Engineer: A tryptophan on a helix, with an aspartate one turn away, marks this site on a thioredoxin-related protein from Rhodobacterales.

The target sequence is: MLFTRRFLLTALGAATVASGLSVGPAKAQASATQVPKGLVLVMFEQQGCPYCAAWNRDVGPTYSKTKEGQAAPLYRRDIHDPIPSGMKLTSPPQFTPTFVLLEDGTEVGRIQGYPGADFFWALLDGLLKKTKAAPPKA

The starting antibody Fv is: VH: QVQLVQSGAEVKKPGASVKVSCKASGYTFTKHTIHWVRQAPGQGLEWMGRIYPLTGSTKYAPRLQDRVTMTRDTSTSTVYMELSSLRSEDTAVYYCARRNHDGIDYWGQGTTVTVSS VL: DVVMTQSPLSLPVTLGQPASISCKSSQSLLFPEGINFLNWFQQRPGQSPRRLIYWASNRDSGVPDRFSGSGSGTDFTLKISRVEAEDVGVYYCMQDLFESATFGQGTRLEIK

Analyst: Those are target Trp121 and Asp118, numbering each chain sequentially rather than by an antibody scheme. All structures and binding effects here come from computation, not measurement.

Engineer: VH Arg99 forms a salt bridge with target Asp118 and hydrogen-bonds to the target's Pro115 backbone. In brief, what is the predicted consequence of VH R99Y?

Analyst: A large decline. Tyrosine yields no reliable pose, plausibly because it lacks arginine's charge and flexible reach.

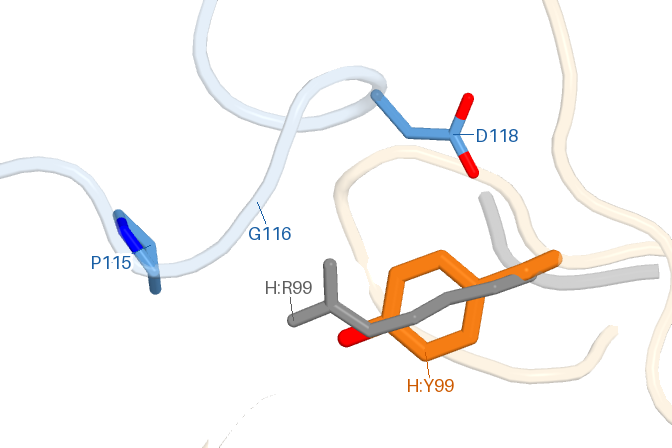
VH R99Y, with the old side chain gray, the new one orange, and target Pro115, Gly116 and Asp118 blue. In every panel, a dashed line is a polar contact in that particular model; the text goes by what most predictions agree on, which may be fewer bonds.

Engineer: VH K31N/R99H also replaces Lys31, which pairs with target Glu68 and rests against Trp121. Should it be avoided?

Analyst: Yes, predicted binding drops sharply. The pose is uncertain and neither substitution is isolated, though a short, mostly neutral histidine seems a poor partner for target Asp118.

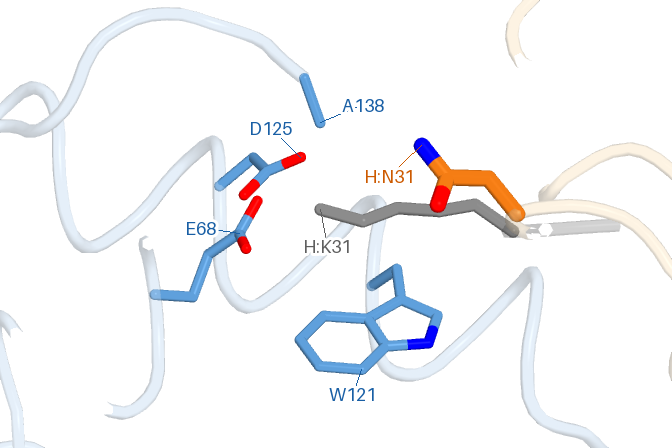
VH K31N, overlaid on the earlier pose, near target Glu68, Trp121 and Asp125.

Engineer: Does VH R99W, replacing that same partner of target Asp118, bind less well than the starting design?

Analyst: Yes, far less well in the prediction. Again no dependable pose emerges, suggesting that aromatic bulk cannot replace the salt bridge.

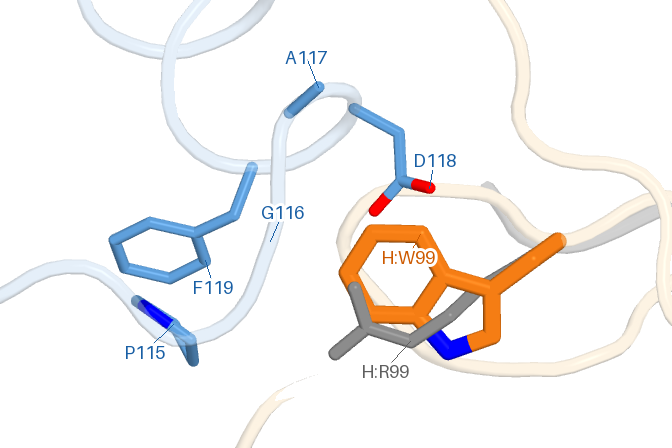
VH R99W, overlaid on the earlier pose, near target Pro115, Asp118 and Phe119.

Engineer: VH Ser57 hydrogen-bonds to target Arg57 and Asp58, while VH His101 touches target Ala122. Is VH S57G/H101E stronger or weaker?

Analyst: Weaker, as modelled. Glycine loses serine's contacts, while glutamate touches target Phe119 and Ala122. Either the lost hydrogen bonds or an acid near target Asp118 could be responsible.

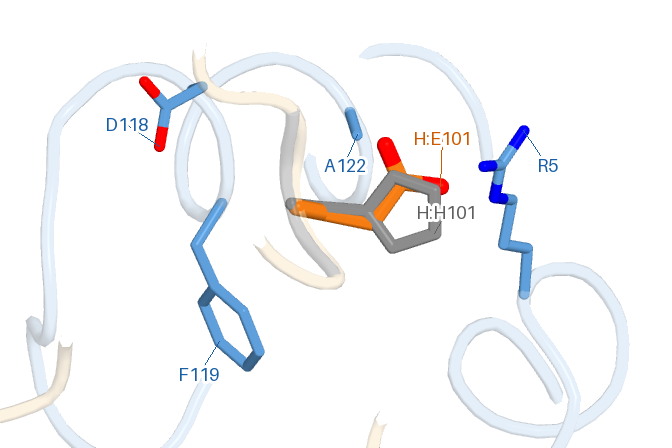
VH H101E near target Asp118, Phe119 and Ala122, with the old binder overlaid on the new pose.

Engineer: VL Pro32 lies against target Phe95 and Gln112. What is the expected effect of VL P32L?

Analyst: Essentially none. Leucine keeps only the contact with target Phe95, so proline's contact with Gln112 looks dispensable. The starting design remains the current lead.

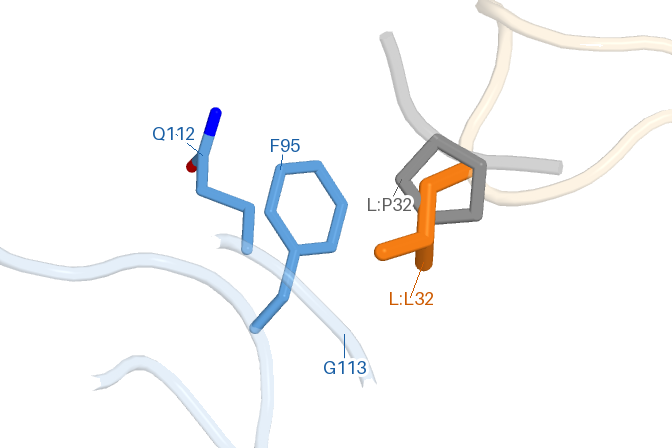
VL P32L near target Phe95 and Gln112, with the old binder overlaid on the new pose.

Engineer: Should VH H101K, replacing the histidine against target Ala122, be avoided?

Analyst: No, it boosts predicted binding and becomes the current lead. Lysine touches both target Phe119 and Ala122. Its hydrocarbon stem may suit this nonpolar patch better than histidine's polar ring.

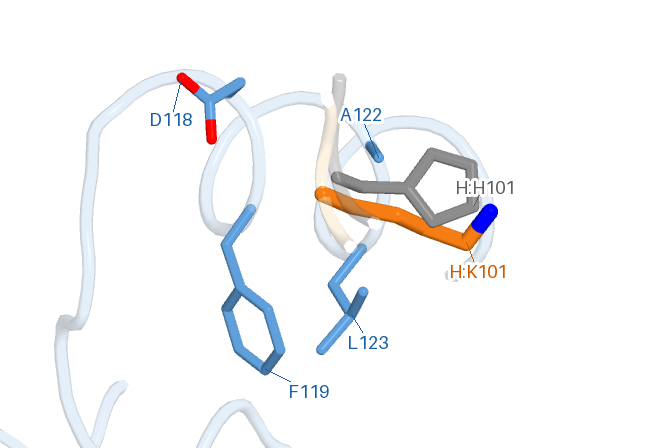
VH H101K beside target Asp118, Phe119, Ala122 and Leu123.

Engineer: VL Phe98 only grazes target Tyr51. Does VL F98E bind less well than the current lead?

Analyst: Yes, less well by prediction. Glutamate finds no lasting contact, and may pay a price for bringing an unpartnered charge to the interface edge.

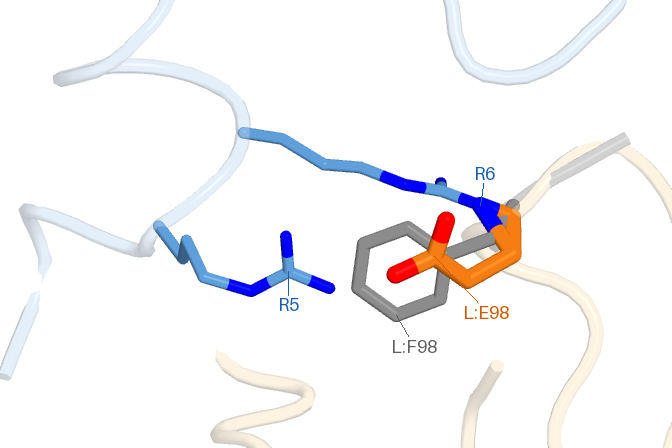
VL F98E with target Arg5 and Arg6, the old binder overlaid on the new pose.

Engineer: VH K101F replaces the lysine lying on target Phe119 and Ala122. Stronger or weaker?

Analyst: Neither; computed binding is about equal, and lysine stays. Phenylalanine touches only target Ala122, suggesting that neither positive charge nor the Phe119 contact is essential here.

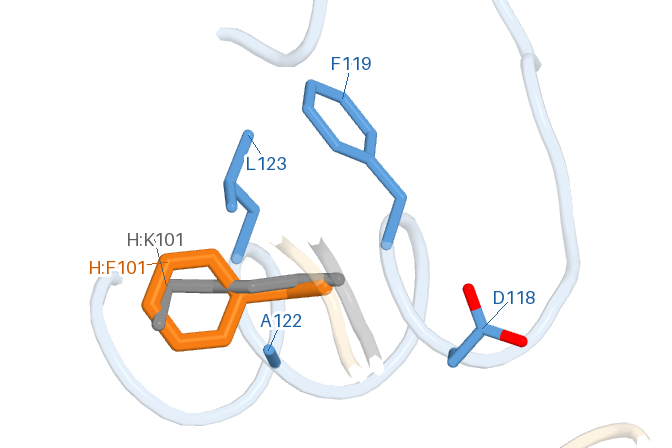
VH K101F beside target Phe119, Ala122 and Leu123.

Engineer: How would you sum up VL F98L, which swaps the ring brushing target Tyr51?

Analyst: No real predicted change, so it is not kept. Leucine nestles against target Pro50 and Tyr51, while VH Thr33 loses its hydrogen bonds to target Asp118. Gains and losses may cancel.

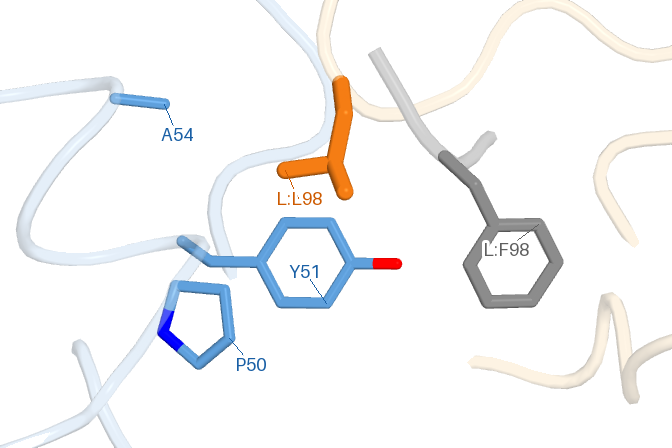
VL F98L beside target Pro50, Tyr51 and Ala54.

Engineer: VH R99N/VL P32Q changes the arginine on target Asp118 and Pro115, and the proline on target Phe95 and Gln112. Should this candidate be avoided?

Analyst: Yes, expected binding drops. Asparagine hydrogen-bonds to target Asp118, and glutamine to the target's Gln112 backbone. Losing arginine's salt bridge is a likely cause, though the substitutions are not separated.

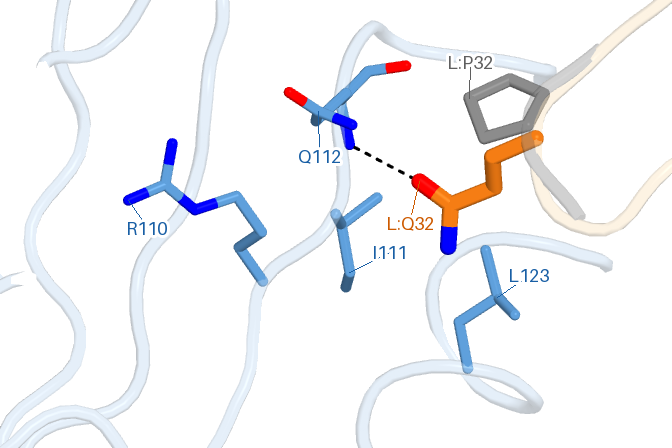
VL P32Q near target Arg110, Ile111 and Gln112, with the old binder overlaid on the new pose.

Engineer: VL Asp96 makes glancing contact with target Pro115. Does VL D96N bind less well than the current lead?

Analyst: Yes, it is predicted to. Asparagine has no stable target contact, and so small a change in contacts does not explain the decline.

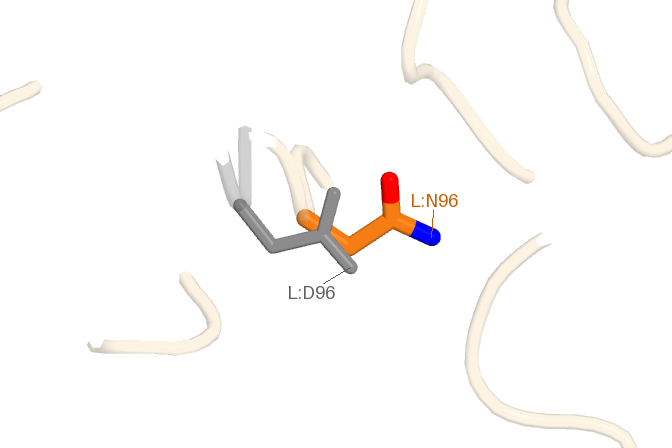
VL D96N, with no target residue close enough to draw.

Engineer: VH Ser57 touches target Arg57 and hydrogen-bonds to Asp58, while VH Lys101 covers target Phe119 and Ala122. Is VH S57Q/K101Y stronger or weaker?

Analyst: Much weaker, as computed. Glutamine retains only target Arg57, and tyrosine only Ala122. VH Arg50 and Thr55 also lose their bonds to target Asp58. The longer glutamine may unsettle that loop, but tyrosine could share the blame.

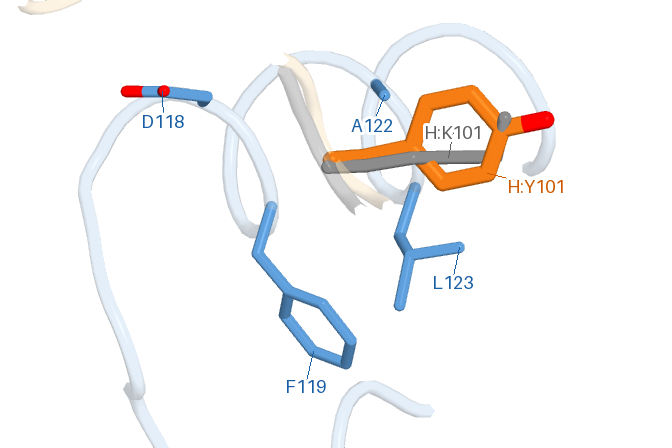
VH K101Y beside target Phe119, Ala122 and Leu123.

Engineer: VH S57G/VL I35Q replaces that serine on target Asp58 and an isoleucine skimming target Phe119. Is it one to avoid?

Analyst: Yes, modelled binding falls. Glycine holds no contact, while glutamine still skims target Phe119. Both candidates carrying VH S57G decline, which implicates the serine's loss without proving it.

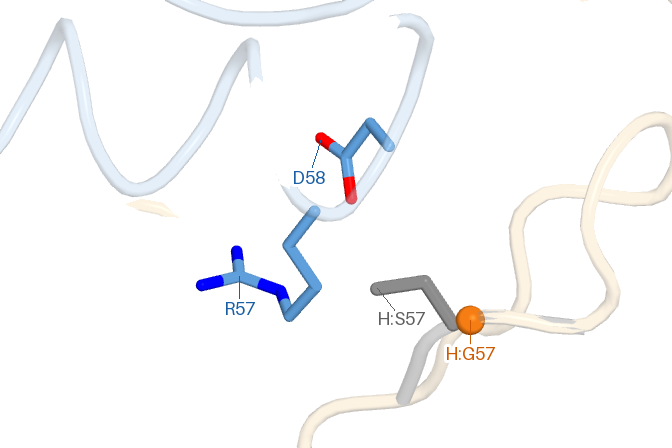
VH S57G beside target Arg57 and Asp58.

Engineer: VL Glu99 touches target Ala54 and forms a salt bridge with target Arg57. Briefly, what follows from VL E99R?

Analyst: A steep predicted decline. The new arginine keeps target Ala54 and pairs with Asp58, but sits close to target Arg57. Trading attraction for repulsion there probably outweighs the new salt bridge.

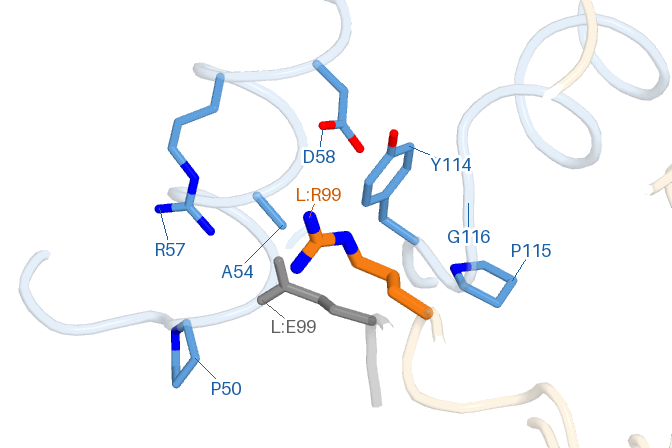
VL E99R beside target Ala54, Arg57 and Asp58.

Engineer: VH Thr55 hydrogen-bonds to the target's Asp58 backbone and touches Thr62, while VL Ser100 has no regular target partner. Should VH T55S/VL S100P be avoided?

Analyst: Not necessarily; it is predicted to be neutral, and the current lead stands. The new serine keeps the hydrogen bond, perhaps the main job there. VL Glu99 loses its salt bridge to target Arg57, so that pairing may matter less than avoiding repulsion.

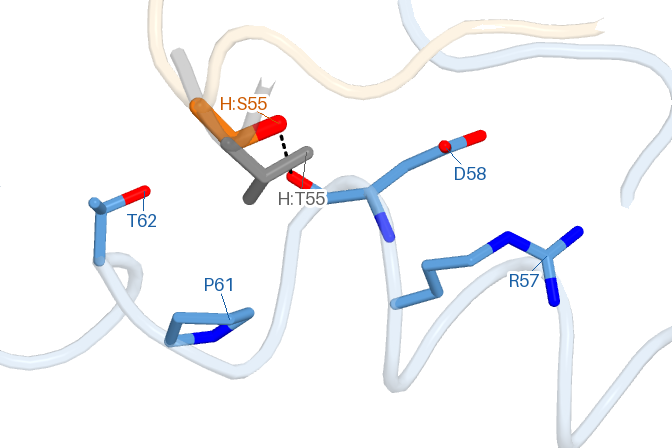
VH T55S beside target Asp58, Pro61 and Thr62.

Engineer: VH Lys31 now pairs with target Glu68 and Asp125 and touches Trp121. VH Tyr52 lies on target Asp58 and Ala117 and hydrogen-bonds to Trp121. Does VH K31R/Y52F bind less well than the current lead?

Analyst: No, it is predicted to bind better, and both substitutions are kept. Arginine retains target Glu68 and Trp121, gives up Asp125, and adds a hydrogen bond between its backbone and that of target Asp118. Phenylalanine preserves the ring's packing without the hydroxyl bond. Meanwhile VH Thr33 loses its bonds to target Asp118, and VH Arg50 its salt bridge to target Asp58. The new backbone bond may help, but neither substitution can be credited alone.

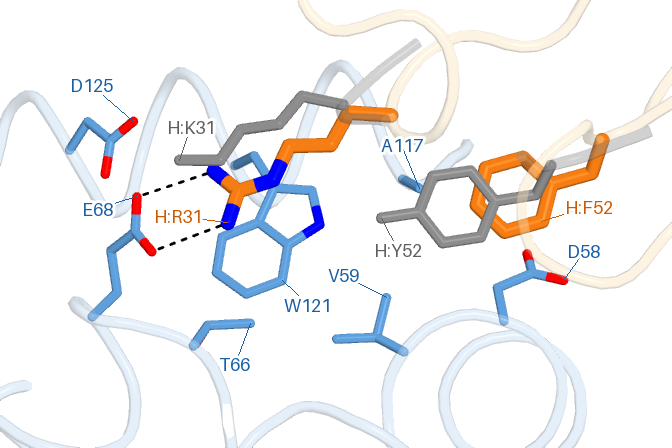
VH K31R/Y52F among target Asp58, Glu68, Ala117, Trp121 and Asp125.

Engineer: Which design is best overall?

Analyst: VH K31R/Y52F/H101K with VL unchanged. It has a confidently modelled interface and is predicted to bind far better than the start.

Its sequence is: VH: QVQLVQSGAEVKKPGASVKVSCKASGYTFTRHTIHWVRQAPGQGLEWMGRIFPLTGSTKYAPRLQDRVTMTRDTSTSTVYMELSSLRSEDTAVYYCARRNKDGIDYWGQGTTVTVSS VL: DVVMTQSPLSLPVTLGQPASISCKSSQSLLFPEGINFLNWFQQRPGQSPRRLIYWASNRDSGVPDRFSGSGSGTDFTLKISRVEAEDVGVYYCMQDLFESATFGQGTRLEIK

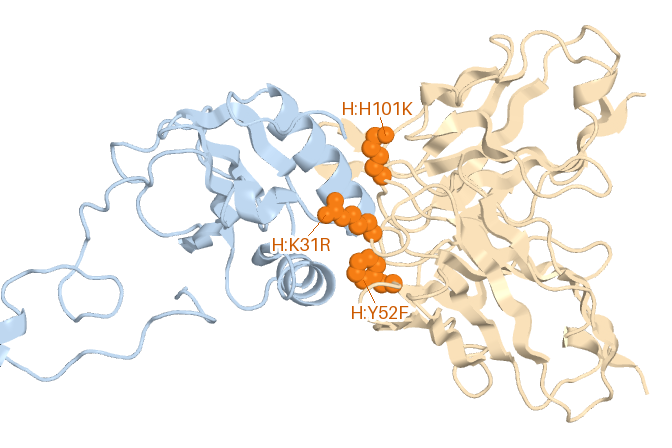
The final complex, with the target pale blue, the binder pale orange, and side chains that differ from the start as orange spheres.

Engineer: So what does this target want from a binder?

Analyst: The predictions favor positive side chains facing the target's acids, above all VH Arg99 against Asp118, along with VH Arg31 against Glu68. They favor that Arg31 together with phenylalanine at VH 52, and lysine or phenylalanine at VH 101 over target Ala122. VL Phe31, Ile35 and Phe37 supply nonpolar cover around target Pro115 and Phe119, and VL 98 does better with phenylalanine or leucine than with glutamate.

They also favor keeping VL Asp96, VL Glu99 and, less certainly, VH Ser57. The clearest things to avoid are an aromatic ring at VH 99 and an arginine at VL 99, beside the target's own Arg57.